# Fitting a Minibinder to the Helices of a Mobilization Protein

The surface this binder covers is mostly helical. It runs from a cluster of glutamates and a lysine, across a nonpolar stretch, to a site where isoleucine, arginine and alanine lie together. It belongs to a mobilization protein from a Rhodocyclaceae bacterium, and the sequence may represent just one domain.

Target sequence: MPNHAFTRLQQKRARLESELSALRALEEEEEQRKALIVGRAVLAHAAADPTFRETLDSILSRALSRKRERKLFDLPAPPRPQRAVPAGTAPDGG

The binder has 90 residues and meets the target with its first and fourth helices.

Starting binder sequence: MSKEEQRQLARVFRKMSAILVRASSNPEEVRRAVREAEELLESGEATAESLRRVARELKSAPIEPDIAQVLAFILYALAEEIEEADREES

Folding the sequences together gives this model.
Amino acid sequence: MPNHAFTRLQQKRARLESELSALRALEEEEEQRKALIVGRAVLAHAAADPTFRETLDSILSRALSRKRERKLFDLPAPPRPQRAVPAGTAPDGG
Amino acid sequence: MSKEEQRQLARVFRKMSAILVRASSNPEEVRRAVREAEELLESGEATAESLRRVARELKSAPIEPDIAQVLAFILYALAEEIEEADREES
């Protein structure tokens, strides 16, 4: 019956398309993992080196225009005061 | 490290350097400065030594010093990934 042969070809095509989609997903996942490793190294260095942190913030401030992206990296247009700083320089007097 | 793994690093490096290109007033020079590293990674010919050499040469490139510094750090991080992978394979 020609309908059965056609159905088997459609099923085979669907399986191949599913396998291709799964391979693309695995490739993308591995690439994202490598991007995270390198990105974590950059952020860890910025946490340990204030000069590098300022450099990175300057670059991102120039490169990132979307509000959502800037918020992710804590890049406000105006600077914000440090709230916890006075502990060492502002004695309670008591 | 395999050629396919290096091609994945090339794609990661391209995404990161694209951010630095956007930050630069001299984007063509940034693209030129990173081209050798991208080609080495894409061809599977990159080594930790070759990426560190490119990173050192960035200090002399006609690009902003802050961009050169971050690019160099990224290249050092990629060199570490290659060294670590090579250690596991030996």

Nothing here is measured; structures and outcomes alike are predicted. Each trial makes changes to the current lead, the best binder so far, beginning with the starting design.

## Around the target's Ile59 and Arg62

Trial 1. Can you tell whether binding gets worse or better with A23Q+I67V?

Result: Worse, the prediction says. Binder Ala23, in helix 1, rests against the target's Ile59 and Ala63, and its backbone hydrogen-bonds to target Arg62. Binder Ile67 reaches the same Ile59 from helix 4. With one side chain enlarged and the other shortened, the variant cannot be placed reliably on the target. Either change could be responsible.

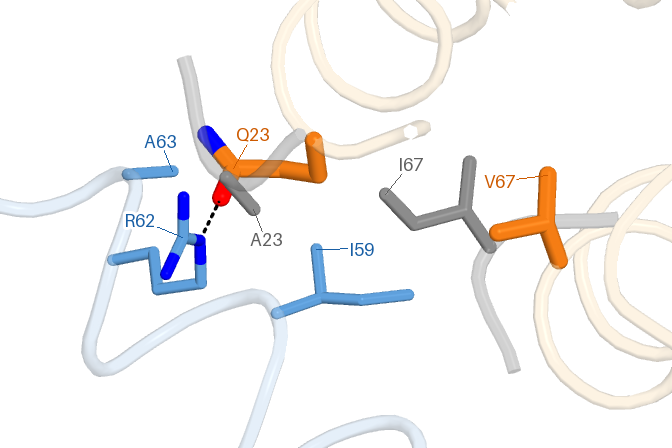
A23Q+I67V is shown near target Ile59, Arg62 and Ala63, with old side chains gray, new ones orange and target residues blue. Throughout, dashed lines are the polar contacts of just the one model drawn; a bond that most other predictions lack is treated as absent in the text.

Trial 2. Relative to the current lead, is R11M+A23R a tighter or a looser binder?

Result: Looser, as modelled. Binder Arg11, in helix 1, forms a salt bridge with target Glu31, which uncharged methionine cannot do. Meanwhile, A23R puts a long, positive side chain near target Arg62. Both are plausible costs, but no dependable bound structure emerges, and the trial does not separate them.

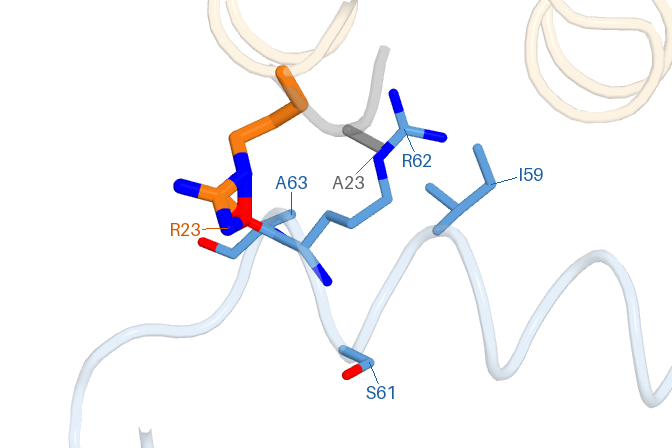
A23R is shown with target Ile59, Ser61, Arg62 and Ala63.

Trial 3. How would binding shift if the binder took on D66I?

Result: It is predicted to weaken. Binder Asp66, in helix 4, touches target Ile59 and pairs its charge with target Arg62. Isoleucine offers nonpolar surface but no charge, and the variant's placement becomes uncertain. An acid seems to suit this spot better than a branched hydrocarbon.

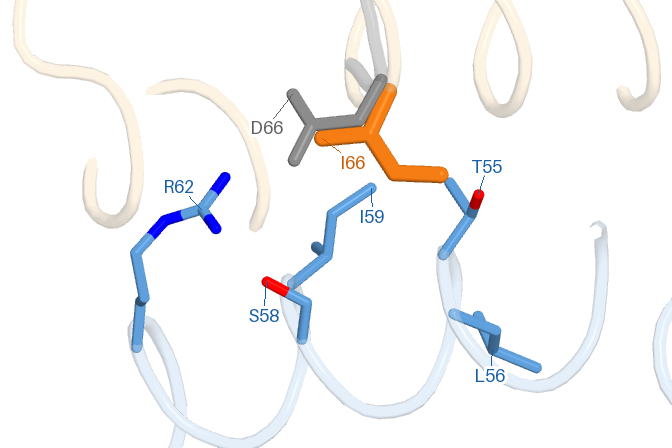
D66I is overlaid on the earlier design's pose, beside target Thr55, Leu56, Ser58, Ile59 and Arg62.

## The nonpolar middle

Trial 4. Does binding get worse or better with M16F+R53Q?

Result: Better, by prediction, and both changes enter the current lead. In helix 1, binder Met16 touches target Val38, whereas Phe16 also covers target Gly39. Glycine has no side chain, so it may leave room for a flat ring. Binder position 53, in helix 3, makes no lasting target contact before or after, and binder Gln69 loses its contact with target Phe52. The ring is the more visible explanation, though neither change is tested alone.

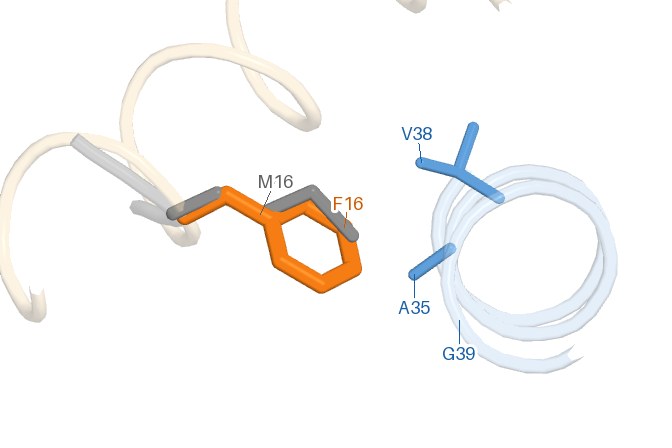
M16F is shown with target Ala35, Val38 and Gly39.

Trial 5. Is V70A+I74V a tighter or a looser binder than the current lead?

Result: Much looser, as computed. Binder Val70 sits against the target's Phe52 and Ile59, while binder Ile74 grazes the target's Val38 and Val42. Both changes remove carbon from the same face of helix 4, and no convincing complex is found. Together they probably leave too little side chain to fill the interface.

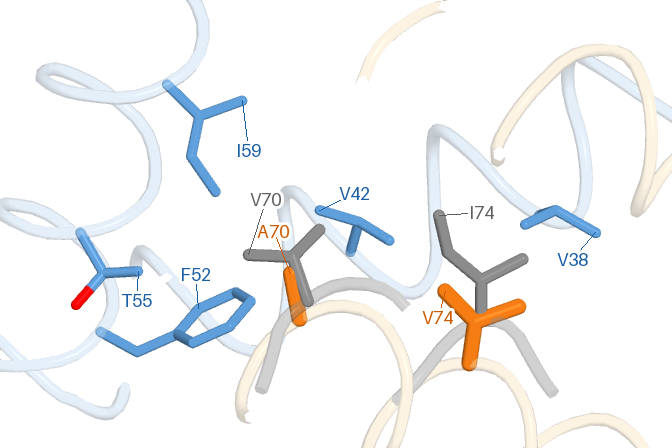
V70A+I74V is shown with target Val38, Val42, Phe52, Thr55 and Ile59.

## Where helix 1 meets the target's Ala63

Trial 6. How would binding shift with A23E?

Result: It is expected to weaken sharply. Glutamate might seem a natural partner for target Arg62, but binder Ala23 bonds to that residue through its backbone, while nestling against the target's Ile59 and Ala63. The variant has no trustworthy docked position, which suggests that a long, charged group does not fit there.

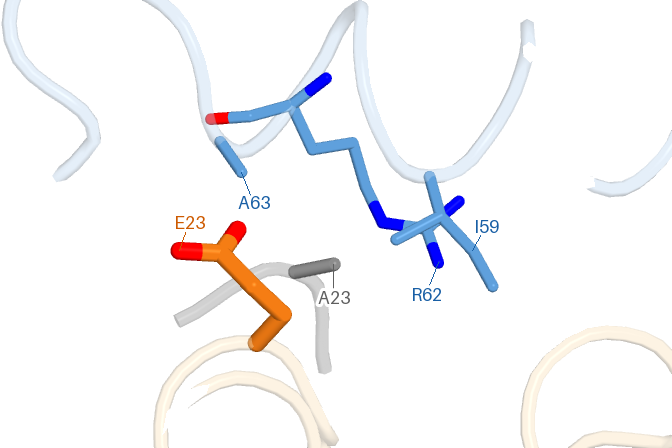
A23E is shown with target Ile59, Arg62 and Ala63.

Trial 7. Can you tell whether A23K makes binding worse or better?

Result: Far worse, in the prediction. Lysine replaces the same small side chain, and again the binding arrangement is unresolved. Since both charges fare badly, and the pairs containing glutamine or arginine also lose ground, the likely problem is size or buried polarity, whatever the sign of the charge.

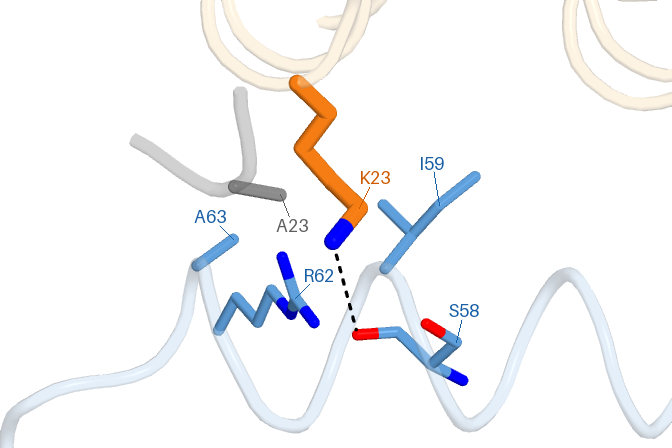
A23K is shown with target Ser58, Ile59, Arg62 and Ala63.

Trial 8. Compared with the current lead, does R22D bind more tightly or more loosely?

Result: More loosely, as modelled. Binder position 22 touches target Ala63 as either arginine or aspartate, but farther along helix 1, binder Lys15 loses its salt bridge to target Glu31. The charge reversal may subtly alter how the helix sits; the local contact alone does not explain the decline.

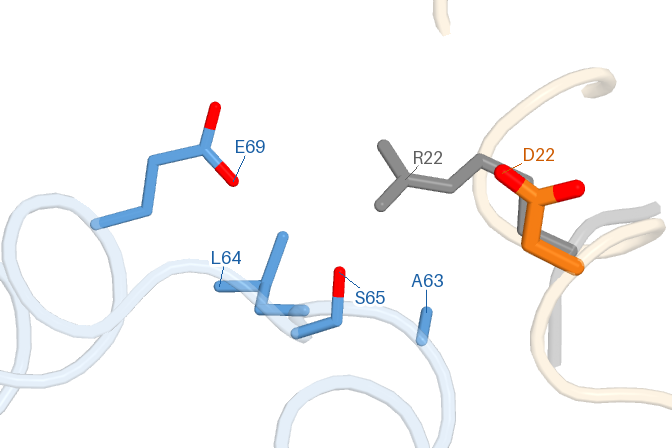
R22D is shown with target Ala63, Leu64, Ser65 and Glu69.

## Along helix 4

Trial 9. How would binding shift if the binder took on I67L+F73I?

Result: It is predicted to stay about level, so the current lead stands. Binder Leu67 keeps the contact with target Ile59. Binder Ile73 retains the target's Val42, His45 and Phe52 but misses its Ala41. Elsewhere, binder Phe16, Asp66 and Gln69 pick up target Ala35, Thr55 and Phe52 respectively, while binder Leu20 leaves target Ile59. The gains and losses may cancel.

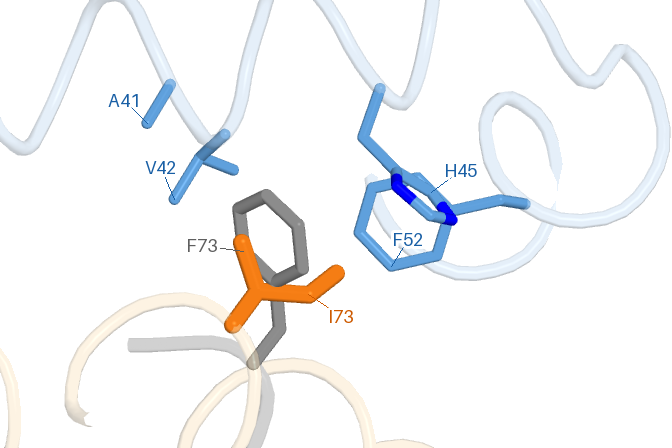
F73I is shown with target Ala41, Val42, His45 and Phe52.

Trial 10. Does binding get worse or better with L78I?

Result: Far better, as computed, and the change joins the current lead. Both leucine and isoleucine only brush target Val38, and binder Gln69 regains target Phe52. These contacts hardly explain so large an effect. Isoleucine branches closer to the backbone and might seat helix 4 differently, but that is conjecture.

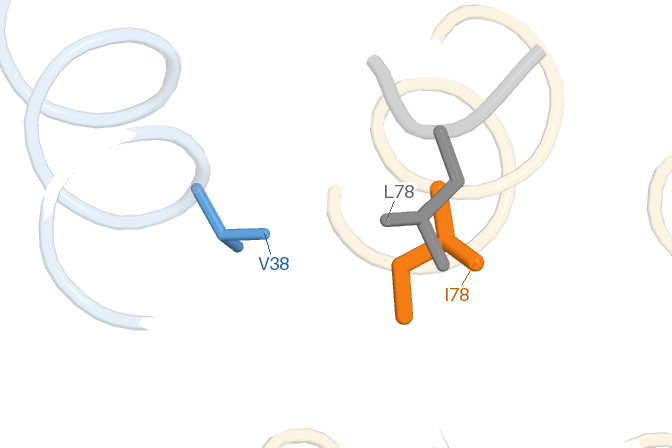
L78I is shown with target Val38.

Trial 11. Relative to the current lead, is E81A tighter or looser?

Result: Looser, by prediction. Binder Glu81 lies against target Ile37, whereas alanine keeps no steady hold on the target. Glutamate has a short hydrocarbon stem beneath its charge, so its value here may lie in reaching a nonpolar neighbor.

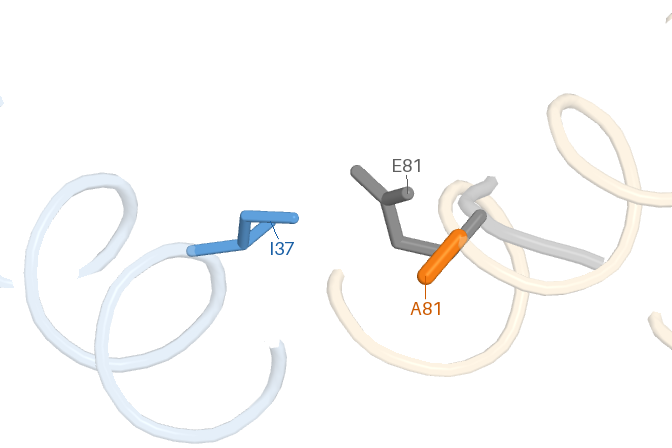
E81A is shown with target Ile37.

## The inward face of helix 1

Trial 12. How would binding respond to L9F+L20K?

Result: It is predicted to weaken greatly. Binder Leu9 leans on target Lys34, and binder Leu20 lies by target Ile59. Phenylalanine may crowd the first site, while lysine brings charge to a nonpolar partner at the second. The variant yields no reliable complex, and the cost cannot be assigned to either change.

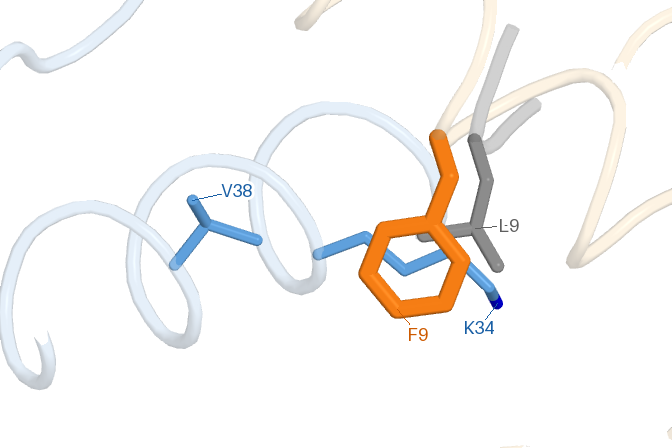
L9F is overlaid on the earlier design's pose, beside target Lys34 and Val38.

Trial 13. Can you tell whether binding gets worse or better with V12I?

Result: Far worse, as modelled. Binder Val12 touches the target's Glu31, Lys34, Ala35 and Val38; isoleucine keeps only Lys34 and Ala35. Binder Gln8 and Leu9 also stop packing against that lysine. A larger residue making less contact suggests that its extra carbon wedges the helices apart.

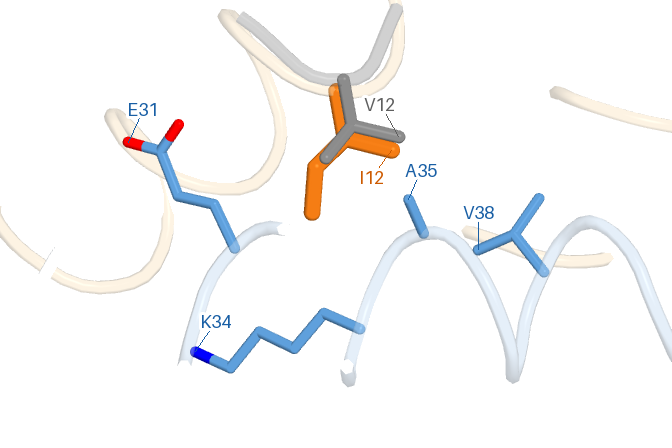
V12I is shown with target Glu31, Lys34, Ala35 and Val38.

## Toward the ends of the binder

Trial 14. Is S90A a tighter or a looser binder than the current lead?

Result: Neither; predicted affinity is about the same, and the change is not kept. The binder's terminal residue sits in a loop and has no persistent target contact as serine or alanine, so its hydroxyl probably matters little.

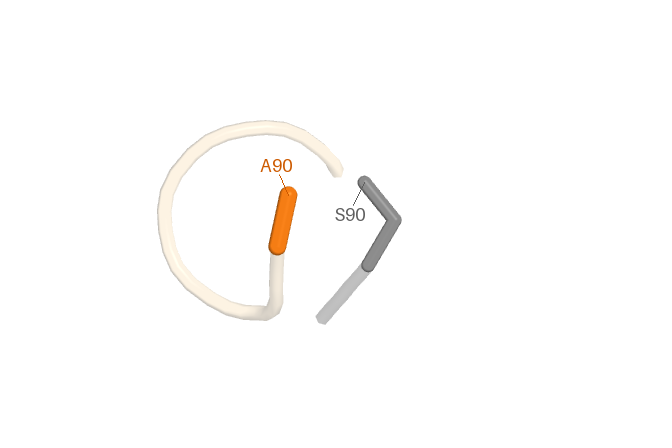
S90A is shown, with no target residue close enough to draw.

Trial 15. How would binding shift if the binder took on E4R+A77V?

Result: It is expected to strengthen, and both changes pass into the current lead. In helix 1, binder Glu4 sits near the like-charged target Glu27, whereas Arg4 forms salt bridges with the target's Glu27 and Glu30. In helix 4, binder Ala77 scarcely reaches target Ala41, whereas Val77 settles against both it and target Val38. Binder Ile74 also gains contact with that Val38. Charge pairing and fuller packing could each help, and their shares are unknown.

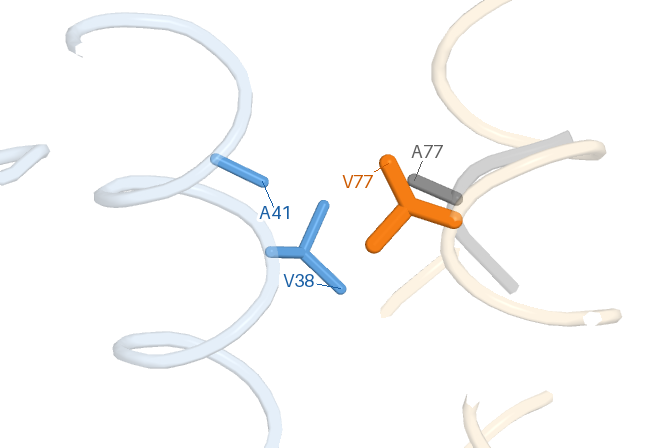
A77V is shown with target Val38 and Ala41.

## Across both binding helices

Trial 16. Does I67L alone make binding worse or better?

Result: Neither, in the prediction, so the current lead keeps Ile67. Leucine touches target Ile59 just as isoleucine does, suggesting that this contact is indifferent to where the side chain branches.

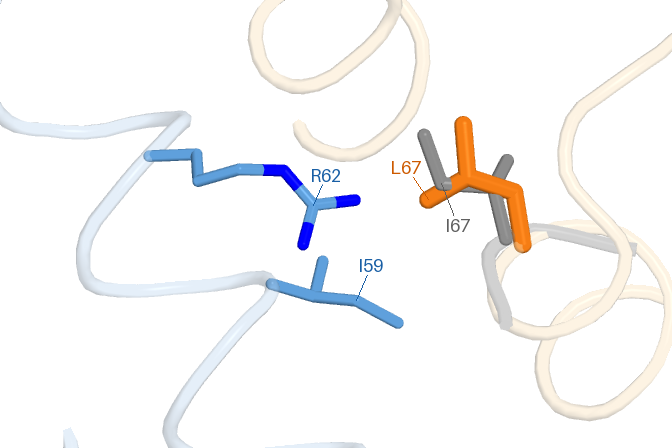
I67L is shown with target Ile59 and Arg62.

Trial 17. Relative to the current lead, is V12Q+A23E tighter or looser?

Result: Much looser, as computed. Binder Val12 fits against the target's Lys34, Ala35 and Val38, and binder Ala23 against the target's Ile59 and Ala63. With longer, polar replacements, no credible binding position emerges. A23E is already very costly alone in trial 6, so this says little about V12Q itself.

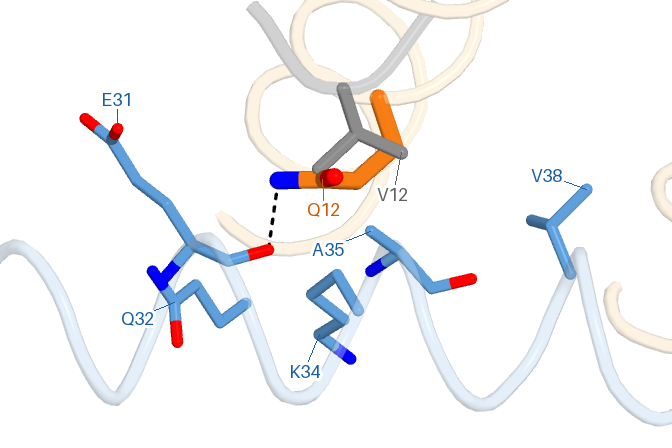
V12Q is shown with target Glu31, Gln32, Lys34, Ala35 and Val38.

Trial 18. How would binding shift with I67Y+Q69I?

Result: It is predicted to hold about steady, and neither change is kept. Binder Tyr67 still touches target Ile59. Binder Gln69 skims the target's Phe52 and Thr55, and Ile69 only the former. Binder Asp66 exchanges target Ile59 and its salt bridge with target Arg62 for target Thr55. Binder Ile74 gains target Val42, while binder Gln8 loses its packing against target Lys34. New packing may offset the losses, so the Asp66 salt bridge appears dispensable in this setting.

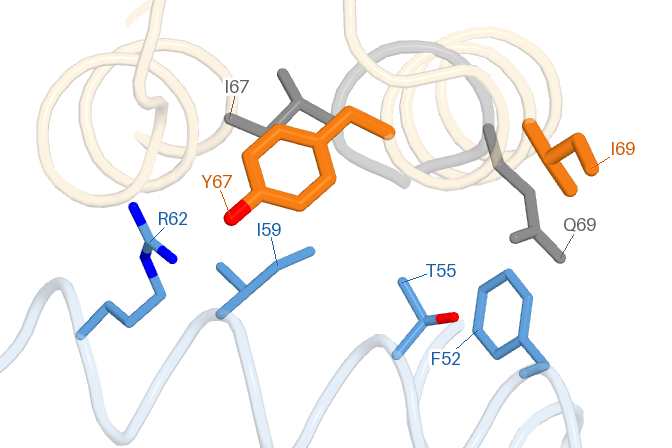
I67Y+Q69I is shown with target Phe52, Thr55, Ile59 and Arg62.

## The whole interface

The best design carries E4R+M16F+R53Q+A77V+L78I and is predicted to bind far better than the starting design, with a confidently modelled interface.

Final binder sequence: MSKREQRQLARVFRKFSAILVRASSNPEEVRRAVREAEELLESGEATAESLRQVARELKSAPIEPDIAQVLAFILYVIAEEIEEADREES

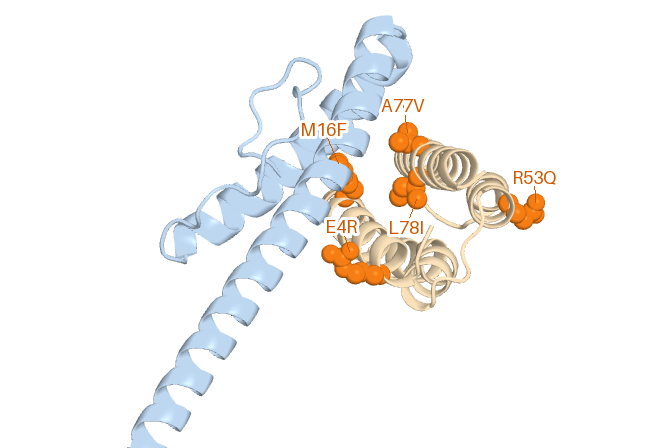
The final complex shows the target in pale blue and the binder in pale orange, with side chains that differ from the start as orange spheres.

What does this target want from a binder? The predictions favor a closely fitted nonpolar center. On helix 1, that means compact Val12 against the target's Lys34, Ala35 and Val38, and tiny Ala23 against its Ile59 and Ala63. On helix 4, Val70, Phe73 and Ile74 cover the surface from target Val38 to Ile59. An aromatic ring at binder position 16 and valine at 77 each belong to a favored pair of changes. Isoleucine is strongly preferred to leucine at 78 for unclear reasons, while 67 accepts several large, mostly nonpolar side chains.

Around that center, the predictions favor complementary charge and adequate reach: binder Arg4, Arg11 and Lys15 facing the target's Glu27, Glu30 and Glu31, binder Asp66 near target Arg62, and binder Glu81 extending to target Ile37.

The binder changes they argue against are long polar or charged residues at 23, extra bulk at 12, aspartate at 22, isoleucine at 66 and alanine at 81. They also disfavor trimming 70 and 74 together, and combining phenylalanine at 9 with lysine at 20.